A binder for this site on the ribonuclease P protein component of an unclassified Nitrospirota bacterium faces a mixed chemical problem. The surface combines hydrophobic side chains, which tend to shun water, with positively charged arginines and lysines, which are costly to pull out of it.

Target sequence: MTRRSVVSPRSTRSQHLLRNSAAIRLVFKEGRRVSCPLFTLLYRRNALDHTRVGVVVGKKLGGAVWRNRSKRRFRELARLSLPRLAAGLDLLIVPKRESVTEPGQTLRESWQALLARAKLLALGNTQ

Starting binder, a helical miniprotein of 67 residues: QESLFDILLSIVKNNSEEEAYELIMEIMRERMAEEGDDDEEEIEDMVNDILPILYYVKEEEEEEEQQ

Predicted structure:
């Protein structure tokens, strides 16, 4: 019997979204920044038992169609990565213009490599 | 004392997108030069990372004020 499971009785998918402006201010102000050619990742330890992920796409990345596609691509990568991410992080992804035309395989490889480089994966993520 | 984030956020709230970019570039150029970093490409990269965050927070806070 677990009083606090990985998925609490009242947890929803919104519990894993980083969208609150106060939390994002803290990531900017106190977090670490790591970059690769395709995107930048800002991250900070939070005080929760779970990790939250947000994606912010700038207007200079391209027109609305391209920005929405970029947002969806990174949101899917983040969602699929949640089980493998260390707990208790607030992660903020800022796609770069260079990611817009990159094939999905390249983007996925860059994403996983950056998470590993920043030591944000839970132990045992060796795939 | 007002944080760097609050200064930059005020700039995006009170200026056009073009002018905000130029002002933020100038601020970041000066701050990075004080740290011995004068690589313009790296400064532009930093600003391009920062701007989407600032506009996201601006929009979220404006929506919260309307509730």
């Amino acid at each position: 019997m677990t009083r606090r499971s990985v998925v609490s009785p009242r947890s929803t998918r919104s519990q894993h979204l980083l969208r609150n402006s106060a939390a994002i201010r803290l990531v900017f102000k106190e977090g670490r920044r790591v970059s690769c050619p395709l995107f930048t990742l800002l991250y900070r330890r939070n005080a929760l038992d779970h990790t939250r992920v947000g994606v912010v796409v700038g207007k200079k990345l391209g027109g609305a169609v391209w920005r929405n596609r970029s947002k969806r691509r990174f949101r899917e990568l983040a969602r699929l990565s949640l089980p493998r991410l260390a707990a208790g992080l607030d992660l903020l992804i800022v796609p770069k213009r260079e990611s817009v035309t990159e094939p999905g395989q390249t983007l996925r490889e860059s994403w996983q490599a950056l998470l590993a480089r920043a030591k944000l994966l839970a132990l045992g993520n060796t795939q | 004392q007002e944080s760097l984030f609050d200064i930059l956020l005020s700039i995006v709230k009170n200026n056009s997108e073009e002018e905000a970019y130029e002002l933020i570039m100038e601020i970041m150029r000066e701050r990075m030069a004080e740290e011995g970093d004068d690589d313009e490409e790296e400064i532009e990269d930093m600003v391009n990372d920062i701007l989407p965050i600032l506009y996201y927070v601006k929009e979220e806070e404006e929506e919260e004020e309307q509730q």

All structures and outcomes here are model predictions, untested by experiment. Each round mutates the parent, the best design so far, and its mutations are carried forward only where stated.

## Round 1

Can you tell me whether D45Y with N48Q damages the interface?

Result: Yes, predicted binding suffers.

On binder helix 3, D45 forms salt bridges with target R33 and K96, whereas tyrosine only grazes R33. Binder position 48 stays marginal. Losing the charge may contribute, although binder E42 picks up R33 and neither mutation is tested alone.

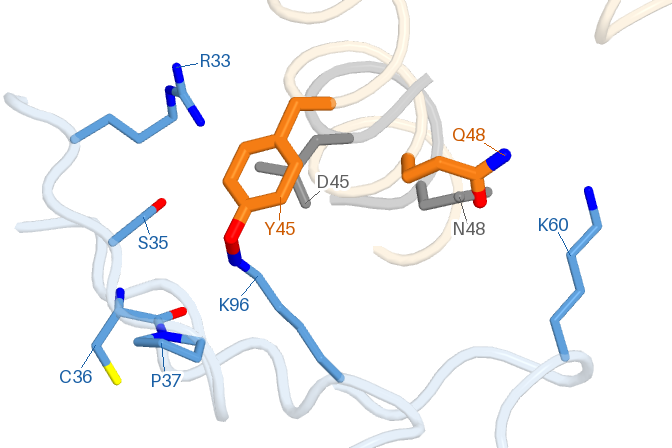
D45Y and N48Q near target R33, K60 and K96, with old side chains gray, new ones orange and target residues blue. Here and below, any dashes link polar atoms that lie close in one sampled model; the text goes by what most predictions agree on, which may be fewer bonds.

## Round 2

Gain, loss or no change from L9P with E61F?

Result: A large predicted loss.

The binder can no longer be placed reliably. Proline probably disrupts helix 1, where L9 lies near target R25, and phenylalanine cannot replace the salt bridge from binder E61 to that arginine.

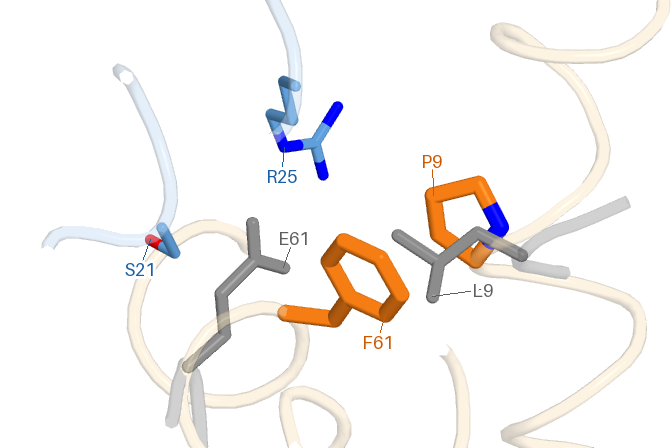
E61F and L9P laid onto the parent's pose, near target S21 and R25.

## Round 3

Does V57Y with E64V tend to improve or spoil binding?

Result: It is predicted to spoil it badly.

In the parent's helix 3, V57 rests against target S21, which E64 only brushes. The variant has no dependable bound structure. Tyrosine may be too bulky for the space valine occupies.

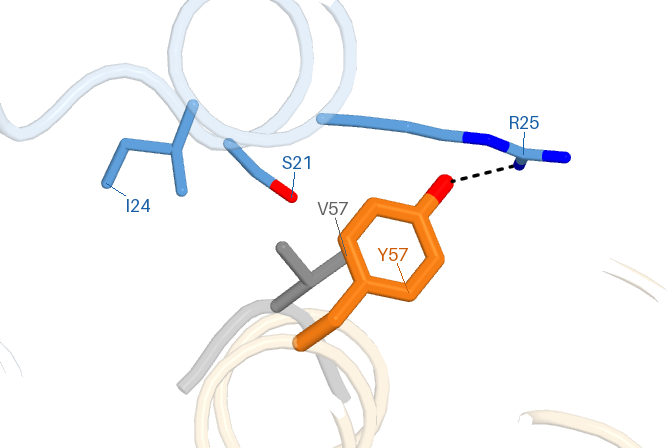
V57Y beside target S21, I24 and R25.

## Round 4

Does binding get worse or better with Y21Q and I53Q?

Result: Far worse, according to the prediction.

Binder Y21 scarcely reaches target K60, but binder I53 nestles among target F28, L42, L92 and V94. No convincing complex emerges, plausibly because glutamine's polar amide is a poor match for that hydrophobic patch.

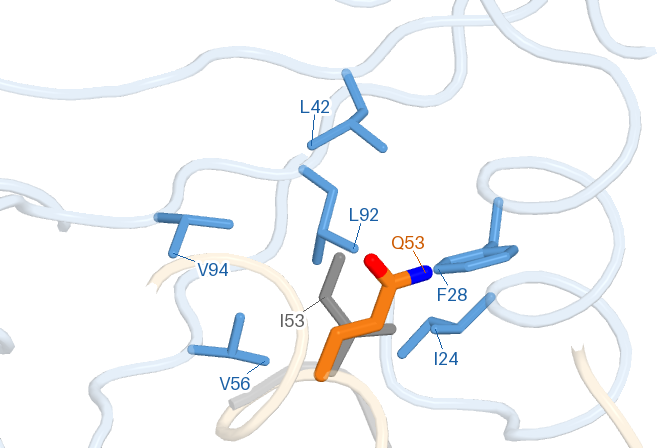
I53Q laid onto the parent's pose, among target F28, L42, L92 and V94.

## Round 5

Should P52W with V57W be avoided?

Result: Yes, modelled binding drops sharply.

Binder P52 lies against target V56, V57, G58 and V94, while the binder's own V57 meets target S21. Tryptophans at these close approaches could push helix 3 away, though the variant's placement is too uncertain to confirm this.

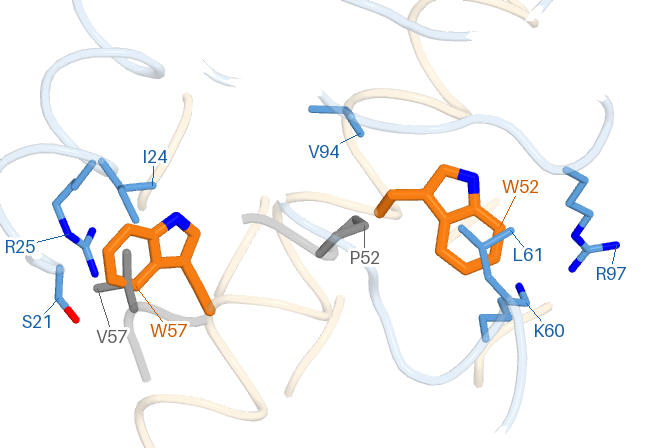
P52W and V57W near target S21, I24, R25, K60 and V94.

## Round 6

True or false: D45W with E61R would cost the binder some binding.

Result: True, the expected loss is large.

The parent pairs D45 with target R33 and K96, and E61 with target R25. The variant, which finds no reliable position, removes both acids and adds a positive charge that R25 probably repels.

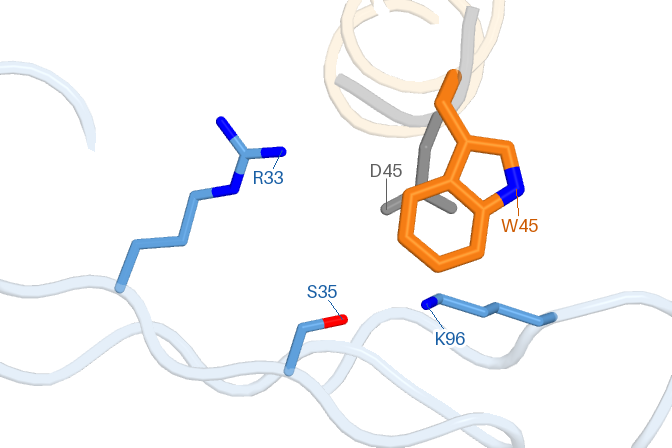
D45W beside target R33, S35 and K96.

## Round 7

Would F5W with Y56W damage the interface?

Result: Yes, computed binding suffers greatly.

Binder position 5 still touches target R25 and F28. Binder W56 keeps tyrosine's neighbours, target R19, I24 and V56, but loses the hydrogen bond to the R19 backbone. Binder P52 and I53 also lose some packing, suggesting that the bigger rings disturb the seating of helix 3.

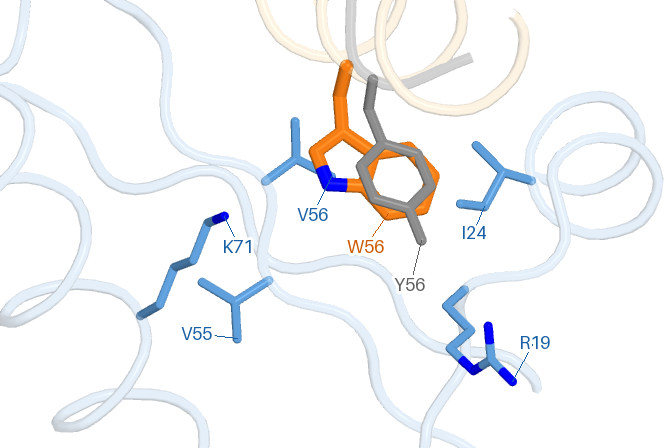
Y56W among target R19, I24 and V56.

## Round 8

Gain, loss or no change from F5Y with P52A?

Result: A predicted gain, and both mutations enter the parent.

Binder Y5 keeps target R25 and F28 and also reaches K29. Binder A52 only skims the surface that proline covered, and binder D6 loses its salt bridge to target R25. Alanine's preference for helices may outweigh the lost contact, but either mutation could be responsible.

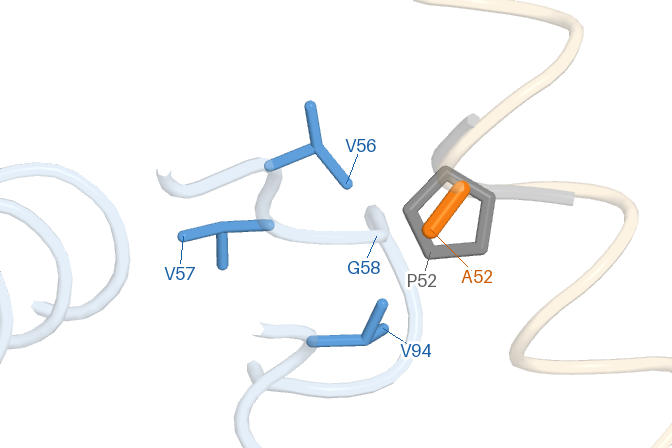
P52A facing target V56, V57, G58 and V94.

## Round 9

Could you let me know whether N48D with D49H improves or spoils binding?

Result: It spoils predicted binding severely.

Binder N48 is peripheral, but D49 forms a salt bridge with target R33 and a hydrogen bond with target T40. Histidine, bulkier and mostly neutral, is unlikely to do both jobs, which may explain why no trustworthy complex appears.

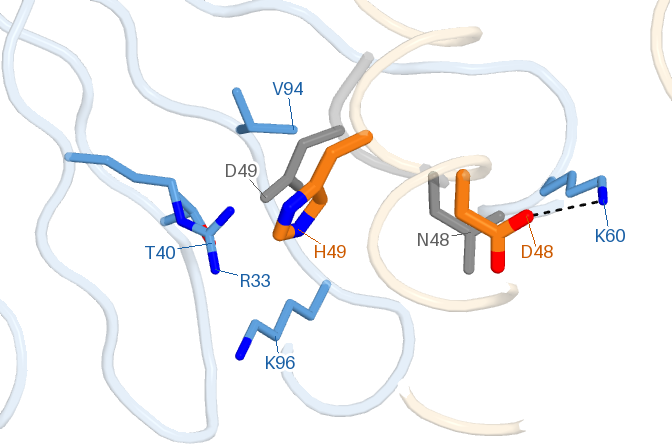
D49H and N48D near target R33, T40, K60 and V94.

## Round 10

Is binding worse or better with L54N and E60Y?

Result: Much worse, in the model.

Both binder residues actually gain contact, N54 with target F28 and Y60 with target R19 and S21. Elsewhere, binder D45 loses its bridge to target R33, and binder Y56 and E17 lose packing against target R19 and K59, respectively. New contacts apparently come at the expense of better ones.

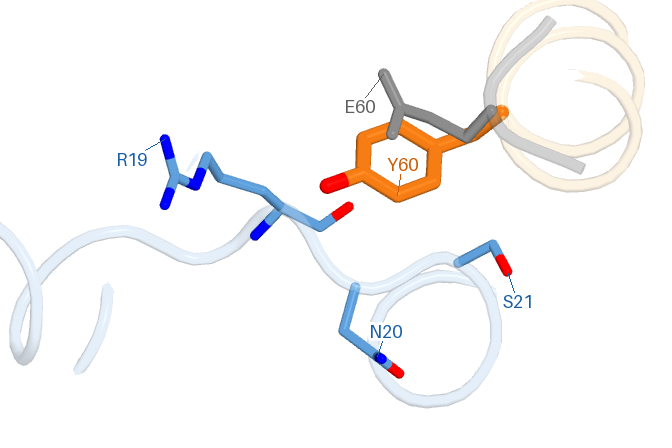
E60Y beside target R19, N20 and S21.

## Round 11

Should E42M with N48I be avoided?

Result: Yes, predicted binding falls steeply.

Methionine gives up binder E42's salt bridge to target R33, while I48 remains at the fringe of target K60. Binder E17 and Y56 again lose packing. Hydrophobic side chains seem to offer little beside these charged groups.

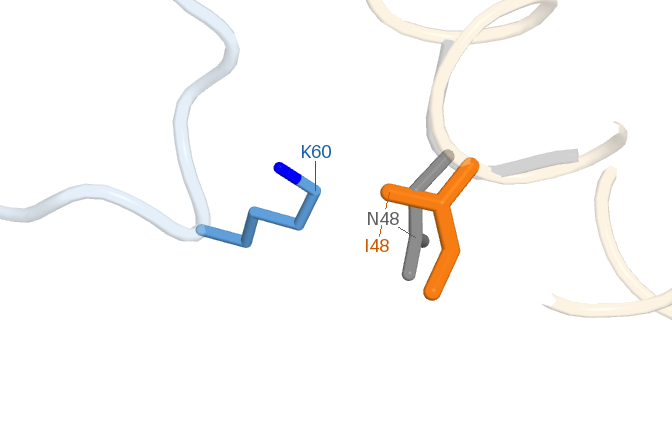
N48I beside target K60.

## Round 12

True or false: E60D with E61W would cost some binding.

Result: True, modelled binding weakens.

Late in helix 3, binder D60 gains a hydrogen bond to target S21, but W61 finds no lasting partner and binder E17 loses packing against target K59. Removing an acid near a positive surface may outweigh the new bond.

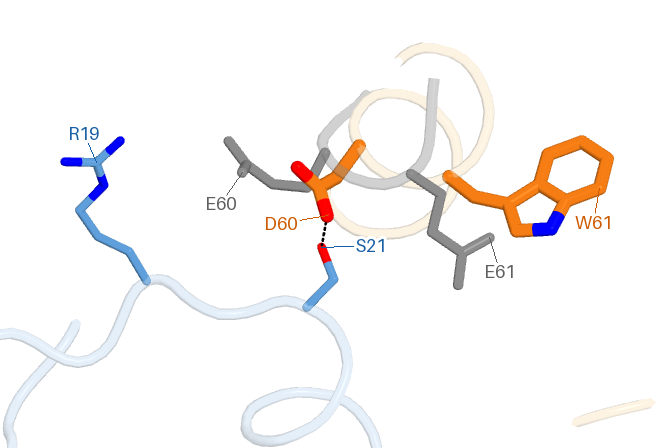
E60D and E61W near target R19 and S21.

## Round 13

Does S3R with I53F damage the interface?

Result: Yes, binding is expected to suffer heavily.

Binder R3, in a loop, makes no stable contact. Binder F53 keeps target F28 but trades the strand residues L42, L92 and V94 for the helix residues I24 and R25. Together with round 4, this suggests that the patch needs isoleucine's shape as well as its hydrophobicity.

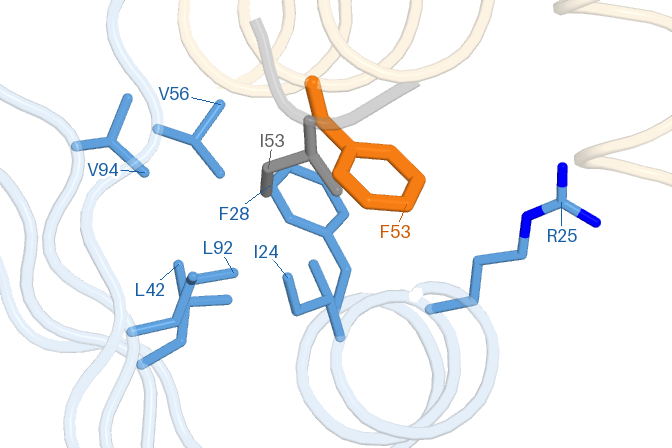
I53F among target I24, R25, F28, L42, L92 and V94.

## Round 14

Gain, loss or no change from Y5S with M46I?

Result: A computed gain, so this variant becomes the parent.

Binder S5 keeps target F28 and K29 but releases R25, which now forms a salt bridge with binder D6 and lies against binder L9 and V57. Binder I46 largely withdraws from target R33. Removing the ring may let R25 settle among better partners, though that mutation is not isolated.

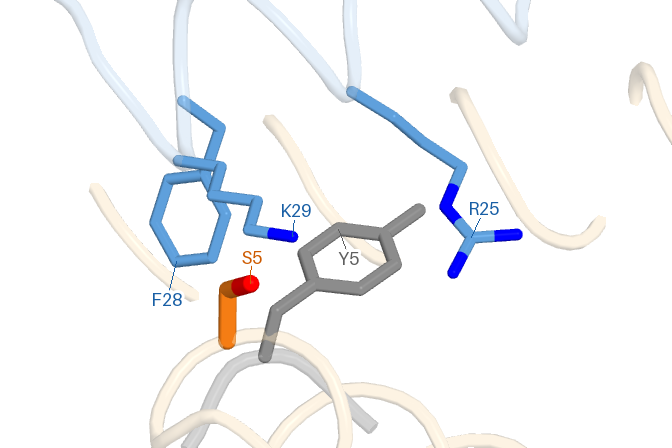
Y5S beside target R25, F28 and K29.

## Round 15

Does E17L with D45N tend to improve or spoil binding?

Result: The prediction suggests neither, and the parent stays.

On binder helix 2, L17 abandons target K59, while N45 on helix 3 gives up the bridges to target R33 and K96. Binder E42 takes over R33. These salt bridges seem dispensable here, so lost charge alone may not explain round 1.

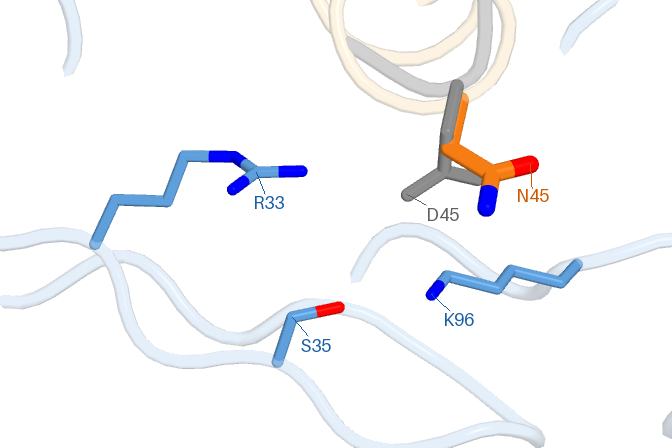
D45N near target R33, S35 and K96.

## Round 16

Can you tell me whether binding gets worse or better with E2P and E17D?

Result: Most likely neither, by the model, so the parent is unchanged.

Binder position 2 has no persistent target contact either way. The shorter D17 keeps the salt bridge to target K59 but loses the packing, which apparently matters little.

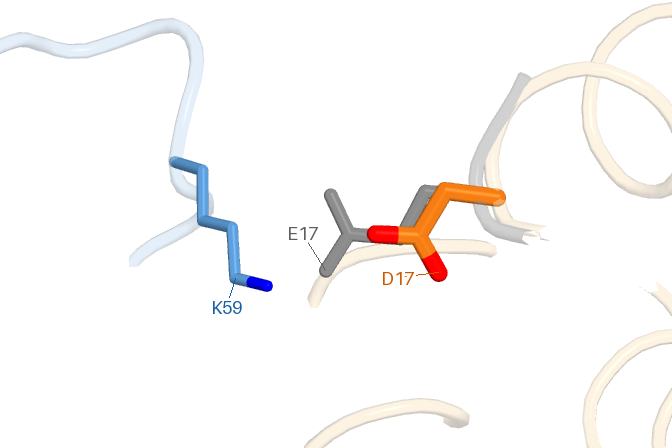
E17D beside target K59.

## Round 17

Should L54I with V57R be avoided?

Result: Yes, expected binding plunges.

In the parent, L54 touches target F28, and V57 fits against target I24 and R25. The variant cannot be positioned with confidence. Arginine brings length and like charge toward R25, and its poor showing, alongside tyrosine and tryptophan, suggests limited room at binder position 57.

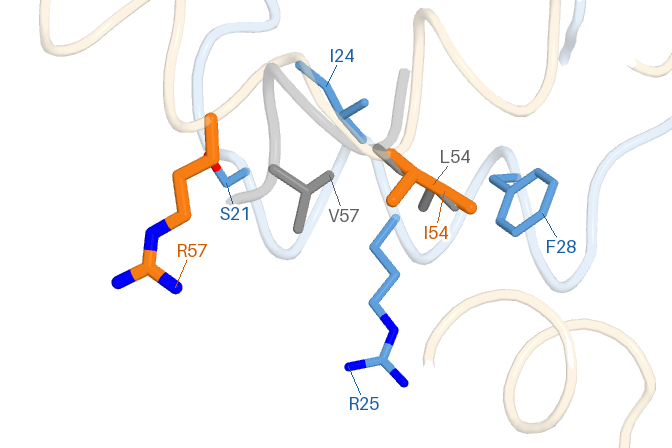
V57R and L54I near target S21, I24, R25 and F28.

## Round 18

True or false: E2P with Y55T would cost the binder some binding.

Result: False; it gains predicted binding, and both mutations are kept.

Neither binder position, 2 in the opening loop or 55 in helix 3, steadily touches the target before or after, so contacts do not explain the gain. E2P also appears in neutral round 16, which hints at Y55T without proving it.

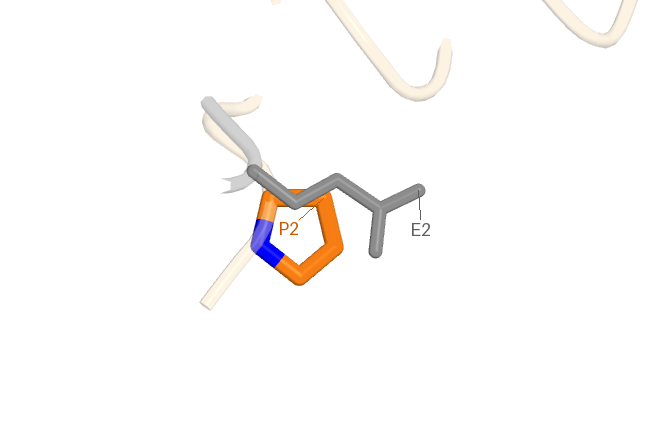
E2P, with no target residue close enough to be drawn.

## Round 19

Would D49E with A52E damage the interface?

Result: Yes, predicted binding suffers.

Binder E49 preserves aspartate's contacts with target R33, T40 and V94, and E52 presses against target G58. However, binder E17 and D45 lose their bridges to target K59 and K96. The longer side chains may shift the binder out of register.

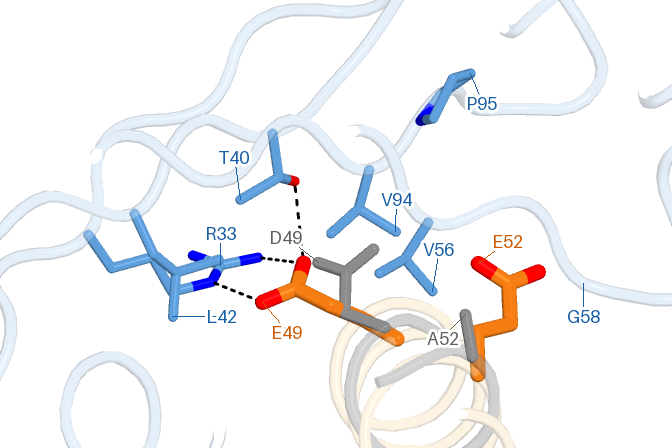
D49E and A52E near target R33, T40, G58 and V94.

## The best design

The design from round 18 is the best overall and is predicted to bind far better than the start. It carries E2P, F5S (by way of tyrosine), M46I, P52A and Y55T.

Final sequence: QPSLSDILLSIVKNNSEEEAYELIMEIMRERMAEEGDDDEEEIEDIVNDILAILTYVKEEEEEEEQQ

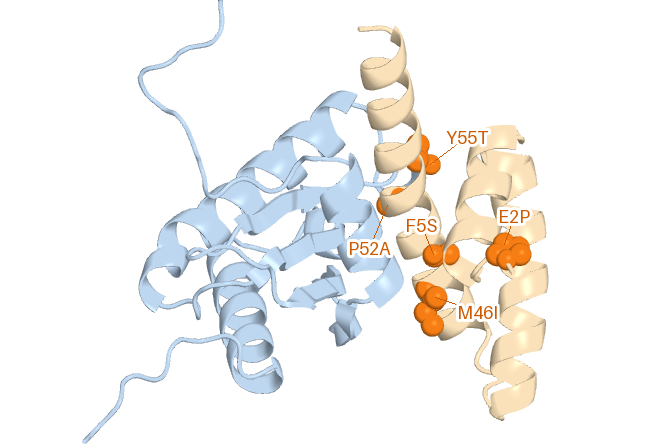
The whole final complex, with the target pale blue, the binder pale orange and side chains that differ from the start as orange spheres.

## What does this target want from a binder?

The predictions favor a closely fitted hydrophobic face on helix 3. Binder I53 fills the patch formed by target F28, L42, L92 and V94, with binder L8, I50 and L54 also covering F28. A compact valine suits binder position 57, against target I24 and R25, and tyrosine at binder position 56 supplies both packing and a hydrogen bond to the target's R19 backbone. Small residues serve well at binder positions 5 and 52.

Around that face, the predictions favor acids. Binder D49 engages target R33 and T40, binder D6 and E61 pair with target R25, and binder E64 hydrogen bonds to target S21. The bridges from binder E17 and D45 look more negotiable.

Because the mutations come in pairs, lessons about single positions remain inferences. With that caution, the predictions argue against bulky residues at binder positions 52 and 57, a polar or aromatic replacement for I53, tryptophan at 56, proline within helix 1, and giving up the acids at 49 and 61.